The target was a predicted nucleic acid-binding protein from Balneolaceae that contains a PIN domain.

Target sequence, possibly one domain of the protein: MAPKLLLDVNVCLDVLLDRKPFVSHSGKIFELGEEGKVALFISGLSFDTLFYVMRPQMGAKKSTDLLKLMLKHIAVAPVNQSVVSKALNANWKDLEDALQYYAALEQGCDFLISRNHTDFKTRELDKIKVLPPIQFLEESFNQK

Starting nanobody, numbered sequentially along the chain: EVQLVESGGGLVQAGGSLRLSCVASGITIENNYMAWYRQPPGNERDWVATIYEDTTYYADSVKGRFTVSRDNAKNTLYLQMNSLEPEDTATYYCWDDKHYIWGQGTLVTVSS

Predicted structure:
Amino acid sequence: MAPKLLLDVNVCLDVLLDRKPFVSHSGKIFELGEEGKVALFISGLSFDTLFYVMRPQMGAKKSTDLLKLMLKHIAVAPVNQSVVSKALNANWKDLEDALQYYAALEQGCDFLISRNHTDFKTRELDKIKVLPPIQFLEESFNQK
Amino acid sequence: EVQLVESGGGLVQAGGSLRLSCVASGITIENNYMAWYRQPPGNERDWVATIYEDTTYYADSVKGRFTVSRDNAKNTLYLQMNSLEPEDTATYYCWDDKHYIWGQGTLVTVSS
Repeated sequence: MAPKLLLDVNVCLDVLLDRKPFVSHSGKIFELGEEGKVALFISGLSFDTLFYVMRPQMGAKKSTDLLKLMLKHIAVAPVNQSVVSKALNANWKDLEDALQYYAALEQGCDFLISRNHTDFKTRELDKIKVLPPIQFLEESFNQK
Repeated sequence: EVQLVESGGGLVQAGGSLRLSCVASGITIENNYMAWYRQPPGNERDWVATIYEDTTYYADSVKGRFTVSRDNAKNTLYLQMNSLEPEDTATYYCWDDKHYIWGQGTLVTVSS
């Protein structure tokens, strides 16, 4: 079974904008998704943030084209009423992080990948692990 | 409510130096991934430098000439720019990756 990974916005931006030094590890995760070794997801909410960051750097047309290309290999985790209700009731300081976390749970993801992983208030009963890209690669794929 | 405000830009001769400041309000920037970008006239915004916790990273075009630093007590990010070249002319923007916000920018013009 390929593990299911929800990608935080910053991990996607690393790849979409070629952001050094992080792109080497975040890019490897995208590569594993293309190879079918992991199943990649991004929250539907994240597209607003992705476009906001990308547009000043490459314009609206190129930003849209790259996002369409990303969707060939990355599925969207819906942010439905159940996800929103859970995120609001969790009382996290950063609601966007809560929305991503609960979208990942609703999608049945095994991991949430973020460079701000310590900001996620994971619960012991939740069967999801929140890791930065480098730690995921070391713990999950370096030990074949 | 949450803002990044850049300052310190201006007109400077080639070979000169400037120090840019980015003051954050409504948030704490300690340890955040923060970056400087620049947008040359008529072009897209290019990455310049990043600081994450205590580690700094630089674009090849500025390595050795620019230094990014952070003063947690002043909630301020700095970009020290030395040995400026006309190609460094741009509007410089501060970026906070934790809150996904840009500053308003400060214009740097380098003339010969």

All structures and binding changes described here came from a computational model, and none was measured.

The first variant carried Y57H in the binder's CDR2, and it scored below the starting design, which remained the reference. The tyrosine had rested against target P21, whereas the histidine variant could not be placed reliably. A smaller, more polar ring may have covered the proline less well.

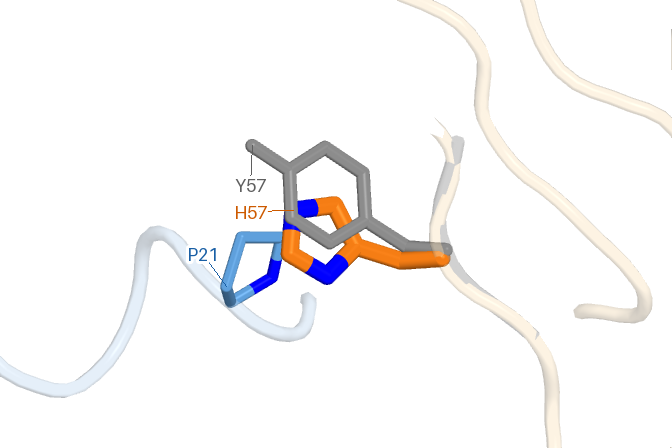
Y57H overlaid on the reference pose near target P21, with the old side chain gray, the new one orange and target residues blue. The close-ups each come from a single predicted structure, whose polar contacts are dashed; the text goes by what most predictions agree on, which may be fewer bonds.

Combining Y52D in CDR2 with Y100T in CDR3 reduced predicted binding. Binder Y52 had lain against target F22, and Y100 against target V9, T49 and E96. Both rings gave way to short polar groups, but with no dependable pose, neither substitution could be singled out.

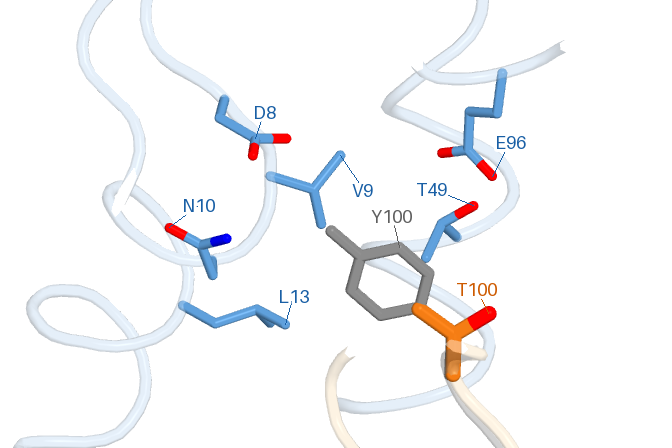
Y100T overlaid on the reference pose near target V9, T49 and E96.

Y33F in CDR1, together with Y52R, was computed to be unfavorable. Both binder tyrosines had touched target F22, and the variant's position was uncertain. Arginine may have been a poor partner for a patch bordered by the target's own positive residues.

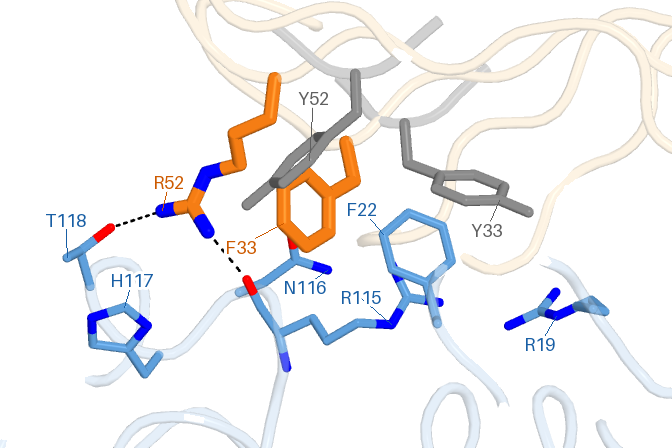
Y33F and Y52R with target R19, F22 and R115.

With Y33W, computed binding went up. The tryptophan kept the contact with target F22, reached R19 and formed a hydrogen bond to the backbone of K20. Its broader ring and NH donor probably let it serve both nonpolar and polar partners. This variant became the reference.

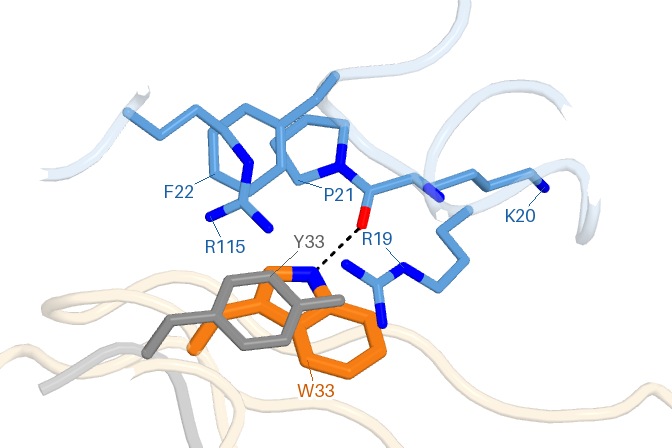
Y33W with target R19, K20 and F22.

I101F, in CDR3, brought a large predicted loss. The isoleucine had only grazed target Y52, and the variant had no reliable pose. So faint a contact did not explain the result.

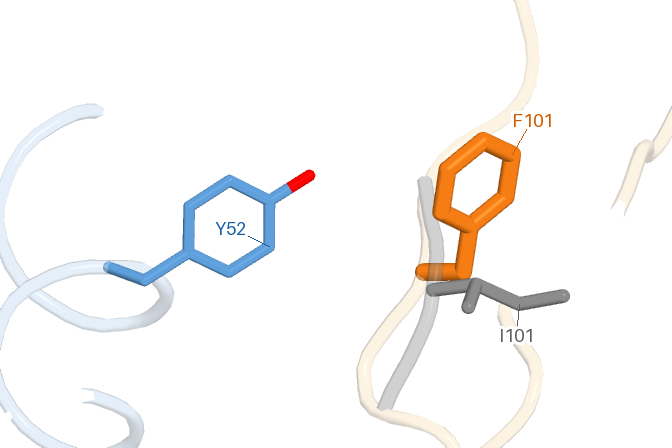
I101F with target Y52.

The W95D variant scored far below the reference. Binder W95, in CDR3, had covered target V53, and the model could not settle on a placement for the variant. A short, charged side chain was probably ill suited to this hydrophobic contact.

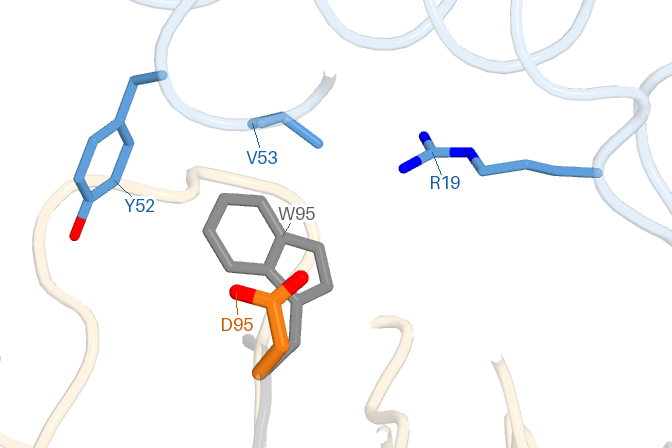
W95D overlaid on the reference pose near target Y52 and V53.

Predicted binding was greatly reduced by Y57L with K98T. Binder Y57 had met target P21, while K98, in CDR3, had touched target N116 and formed a salt bridge with D119. No trustworthy pose emerged. Threonine cannot supply that charge pairing, although this variant alone could not apportion the loss.

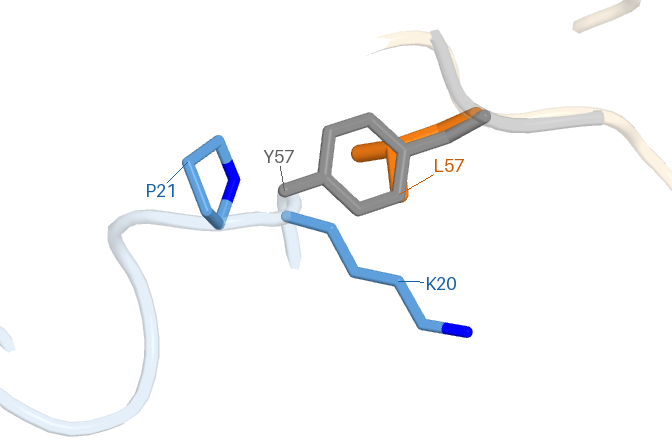
Y57L overlaid on the reference pose near target K20 and P21.

Y57T paired with I101F was computed to be strongly unfavorable. The old residues had contacted target P21 and, lightly, target Y52; the new ones could not be located with confidence. Since I101F alone had caused a large predicted loss, little could be inferred about the threonine.

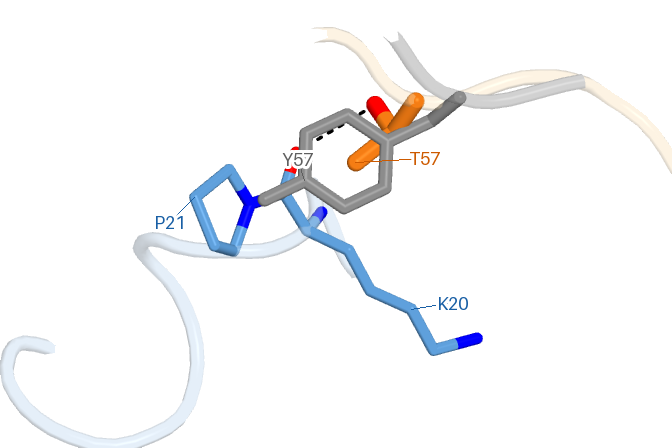
Y57T with target K20 and P21.

I101L left predicted binding essentially unchanged, and the reference was kept. Leucine brushed target Y52 as isoleucine had, consistent with an exchange of similar side chains at the edge of the interface.

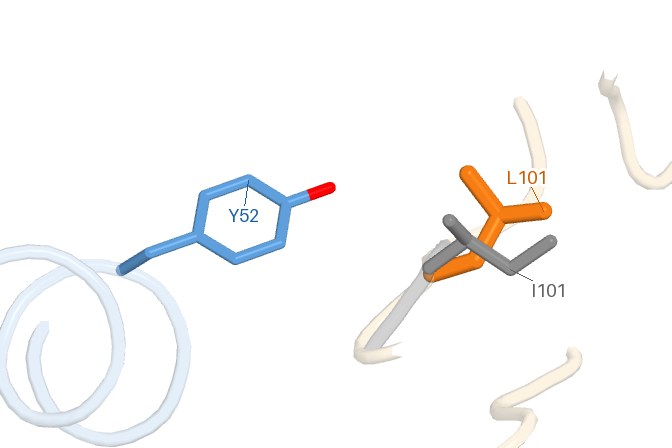
I101L with target Y52.

When Y57L was made alone, computed binding went down. The leucine lay against target K20 instead of P21. Together with the histidine result, this suggested that the proline was best matched by tyrosine's broad, flat ring. The loss was milder than with K98T included, which pointed to a contribution from binder K98 as well.

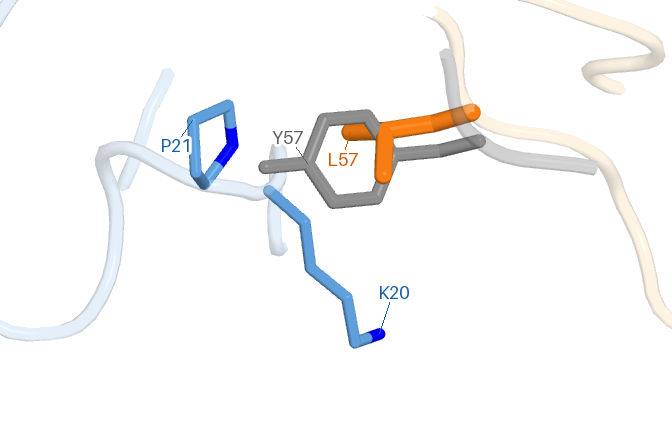
Y57L with target K20 and P21.

T50V in CDR2, combined with I101F, scored far below the reference. The original residues had made only glancing contact with target K20 and Y52, respectively, and the variant's pose was unresolved. I101F could have accounted for the result, leaving the effect of valine unknown.

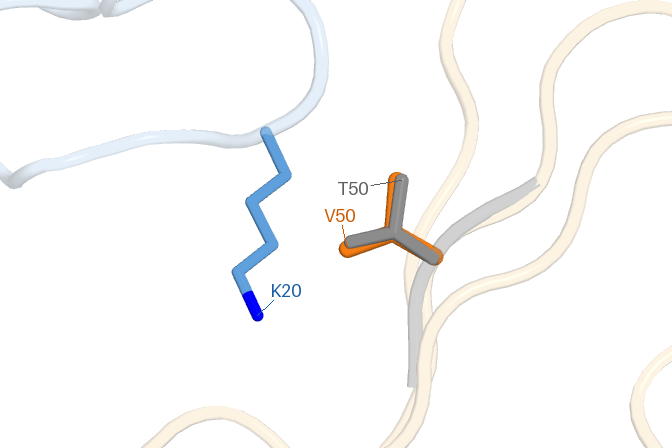
T50V overlaid on the reference pose near target K20.

W33V with Y52M gave a predicted loss. This pair removed both binder rings from target F22, along with the tryptophan that reached R19 and bonded to the K20 backbone. No reliable pose was found, but valine lacks both the reach and the side-chain donor for those interactions.

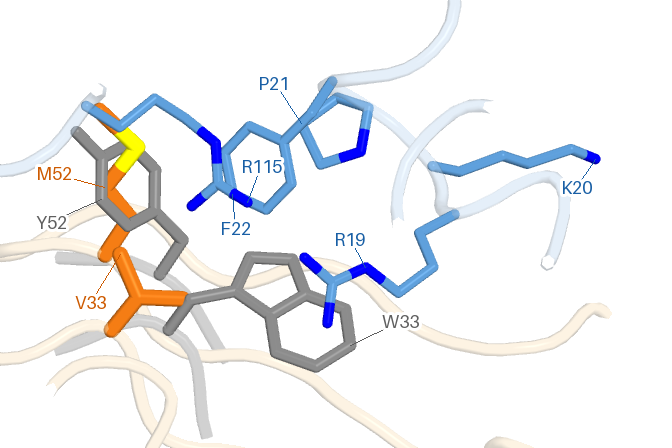
W33V and Y52M with target R19, K20 and F22.

W95F together with I101F improved predicted binding. F95 retained the contact with target V53, and F101 still only skimmed target Y52. Elsewhere, binder Y100 gained a hydrogen bond to the target N10 backbone and contact with L13, and binder K98 pressed against target D119, although W33 lost touch with target R19.

I101F without W95F had been strongly unfavorable, so its effect depended on its surroundings. Perhaps the smaller ring at 95 let CDR3 accommodate the larger residue at 101. Both substitutions entered the reference.

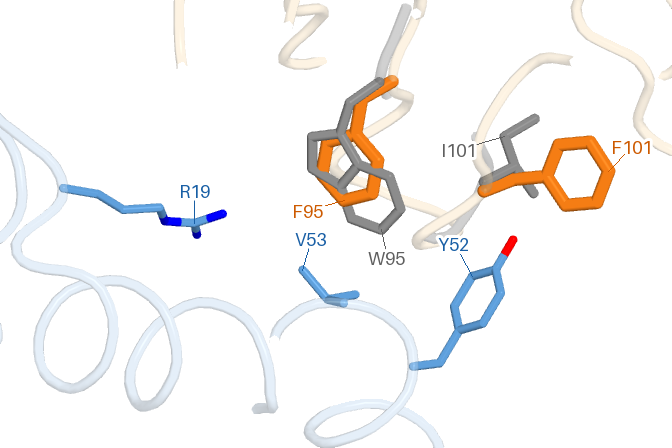
W95F and I101F with target R19, Y52 and V53.

Computed binding went down sharply with D97Q and Y100S. Binder D97 had formed salt bridges with target R19 and R115. Neutral glutamine lost these, though it touched R19 and its backbone bonded to target N10. Y100 had lain among target V9, N10, L13, T49 and V53 and hydrogen-bonded to N10, whereas serine made only faint contacts. A new salt bridge from binder K98 to the target's D97 evidently did not compensate for the combined loss of charge pairing and bulk.

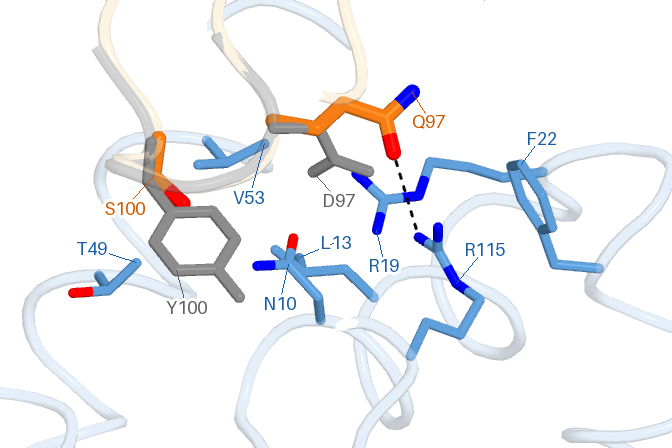
D97Q and Y100S with target N10, R19, T49 and R115.

D97Y, with the reversion F101I, produced a large predicted loss. The tyrosine exchanged the arginine salt bridges for contact with target F22 and a hydrogen bond to the K20 backbone, while I101 had no consistent contact. The binder shifted: its W47 and T50 met target P21, but framework Y37 and E44 left target Q57, and E44 also left M58. The missing negative charge was a plausible cause, though the reversion may have contributed.

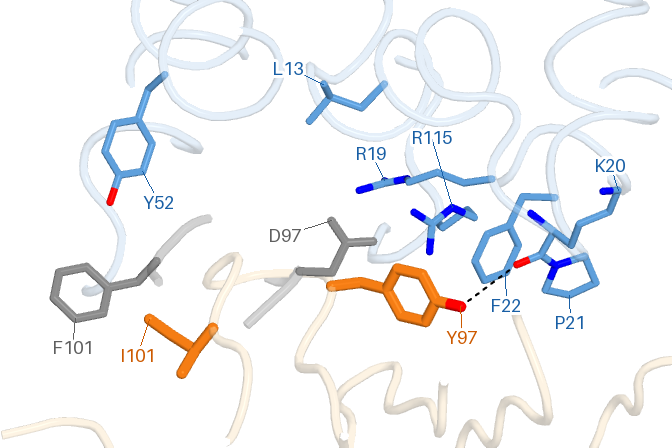
D97Y and F101I with target R19, K20, F22, Y52 and R115.

F95Y with Y100F was computed to be highly unfavorable. Y95 left target V53 and just reached R19. F100 kept much of its nonpolar contact but lost target V9 and the hydrogen bonds to N10. The binder again shifted, bringing W33 to target R115 and breaking the Y37 and E44 contacts with target Q57 and M58. A hydroxyl may have been unwelcome at 95, but the two substitutions were not separated.

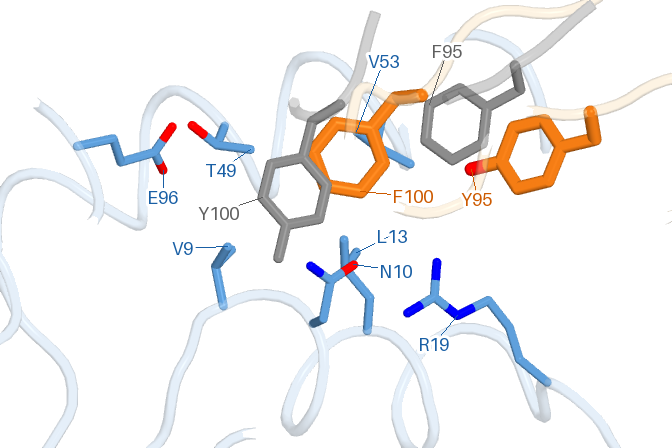
F95Y and Y100F with target N10, R19, T49 and V53.

E30S in CDR1, together with Y100I, gave a large predicted gain. Position 30 made no consistent target contact before or after. I100 lay against target T49 and Y52, giving up the tyrosine's wider contacts and its hydrogen bonds to N10. Meanwhile, binder W33 regained target R19 and bonded to the K20 backbone, and binder Y52 reached target P21. Binder K98 fitted less closely against target D119 but kept the salt bridge.

A compact hydrophobic residue at 100 may have let the other loops seat better, although neither substitution was tested alone. Both were kept.

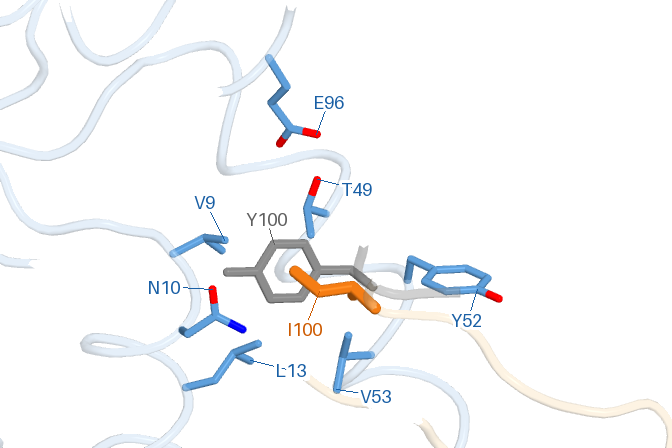
Y100I with target N10, T49, Y52 and V53.

This last variant was the best overall. It carried E30S, Y33W, W95F, Y100I and I101F, had a confidently modelled interface and scored far above the starting design.

Final sequence: EVQLVESGGGLVQAGGSLRLSCVASGITISNNWMAWYRQPPGNERDWVATIYEDTTYYADSVKGRFTVSRDNAKNTLYLQMNSLEPEDTATYYCFDDKHIFWGQGTLVTVSS

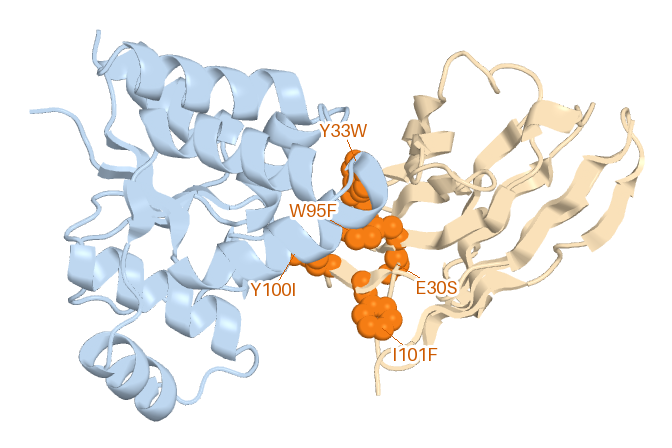
The final complex, with the target pale blue, the binder pale orange and side chains that differ from the start as orange spheres.

Against this target, the predictions favored aromatic binder residues around the R19–F22 stretch: tryptophan at 33, with its bond to the K20 backbone, and tyrosines at 52 and 57 against F22 and P21. They also favored complementary charges in CDR3, with D97 facing target R19 and R115, and K98 facing target D119. Target T49, Y52 and V53 were best matched by nonpolar side chains of moderate size, namely binder F95 and I100. Phenylalanine at 101 was favorable only in variants that also had F95. Framework residues Y37, E44, R45 and W102, never substituted, completed the interface along target Y52 and P56–M58.

The predictions disfavored histidine or leucine at binder position 57 and aspartate at 95. On the weaker evidence of paired substitutions, they also argued against replacing the ring at 52, neutralizing 97 or 98, placing a small polar residue at 100, and making changes that pull the framework away from target Q57 and M58.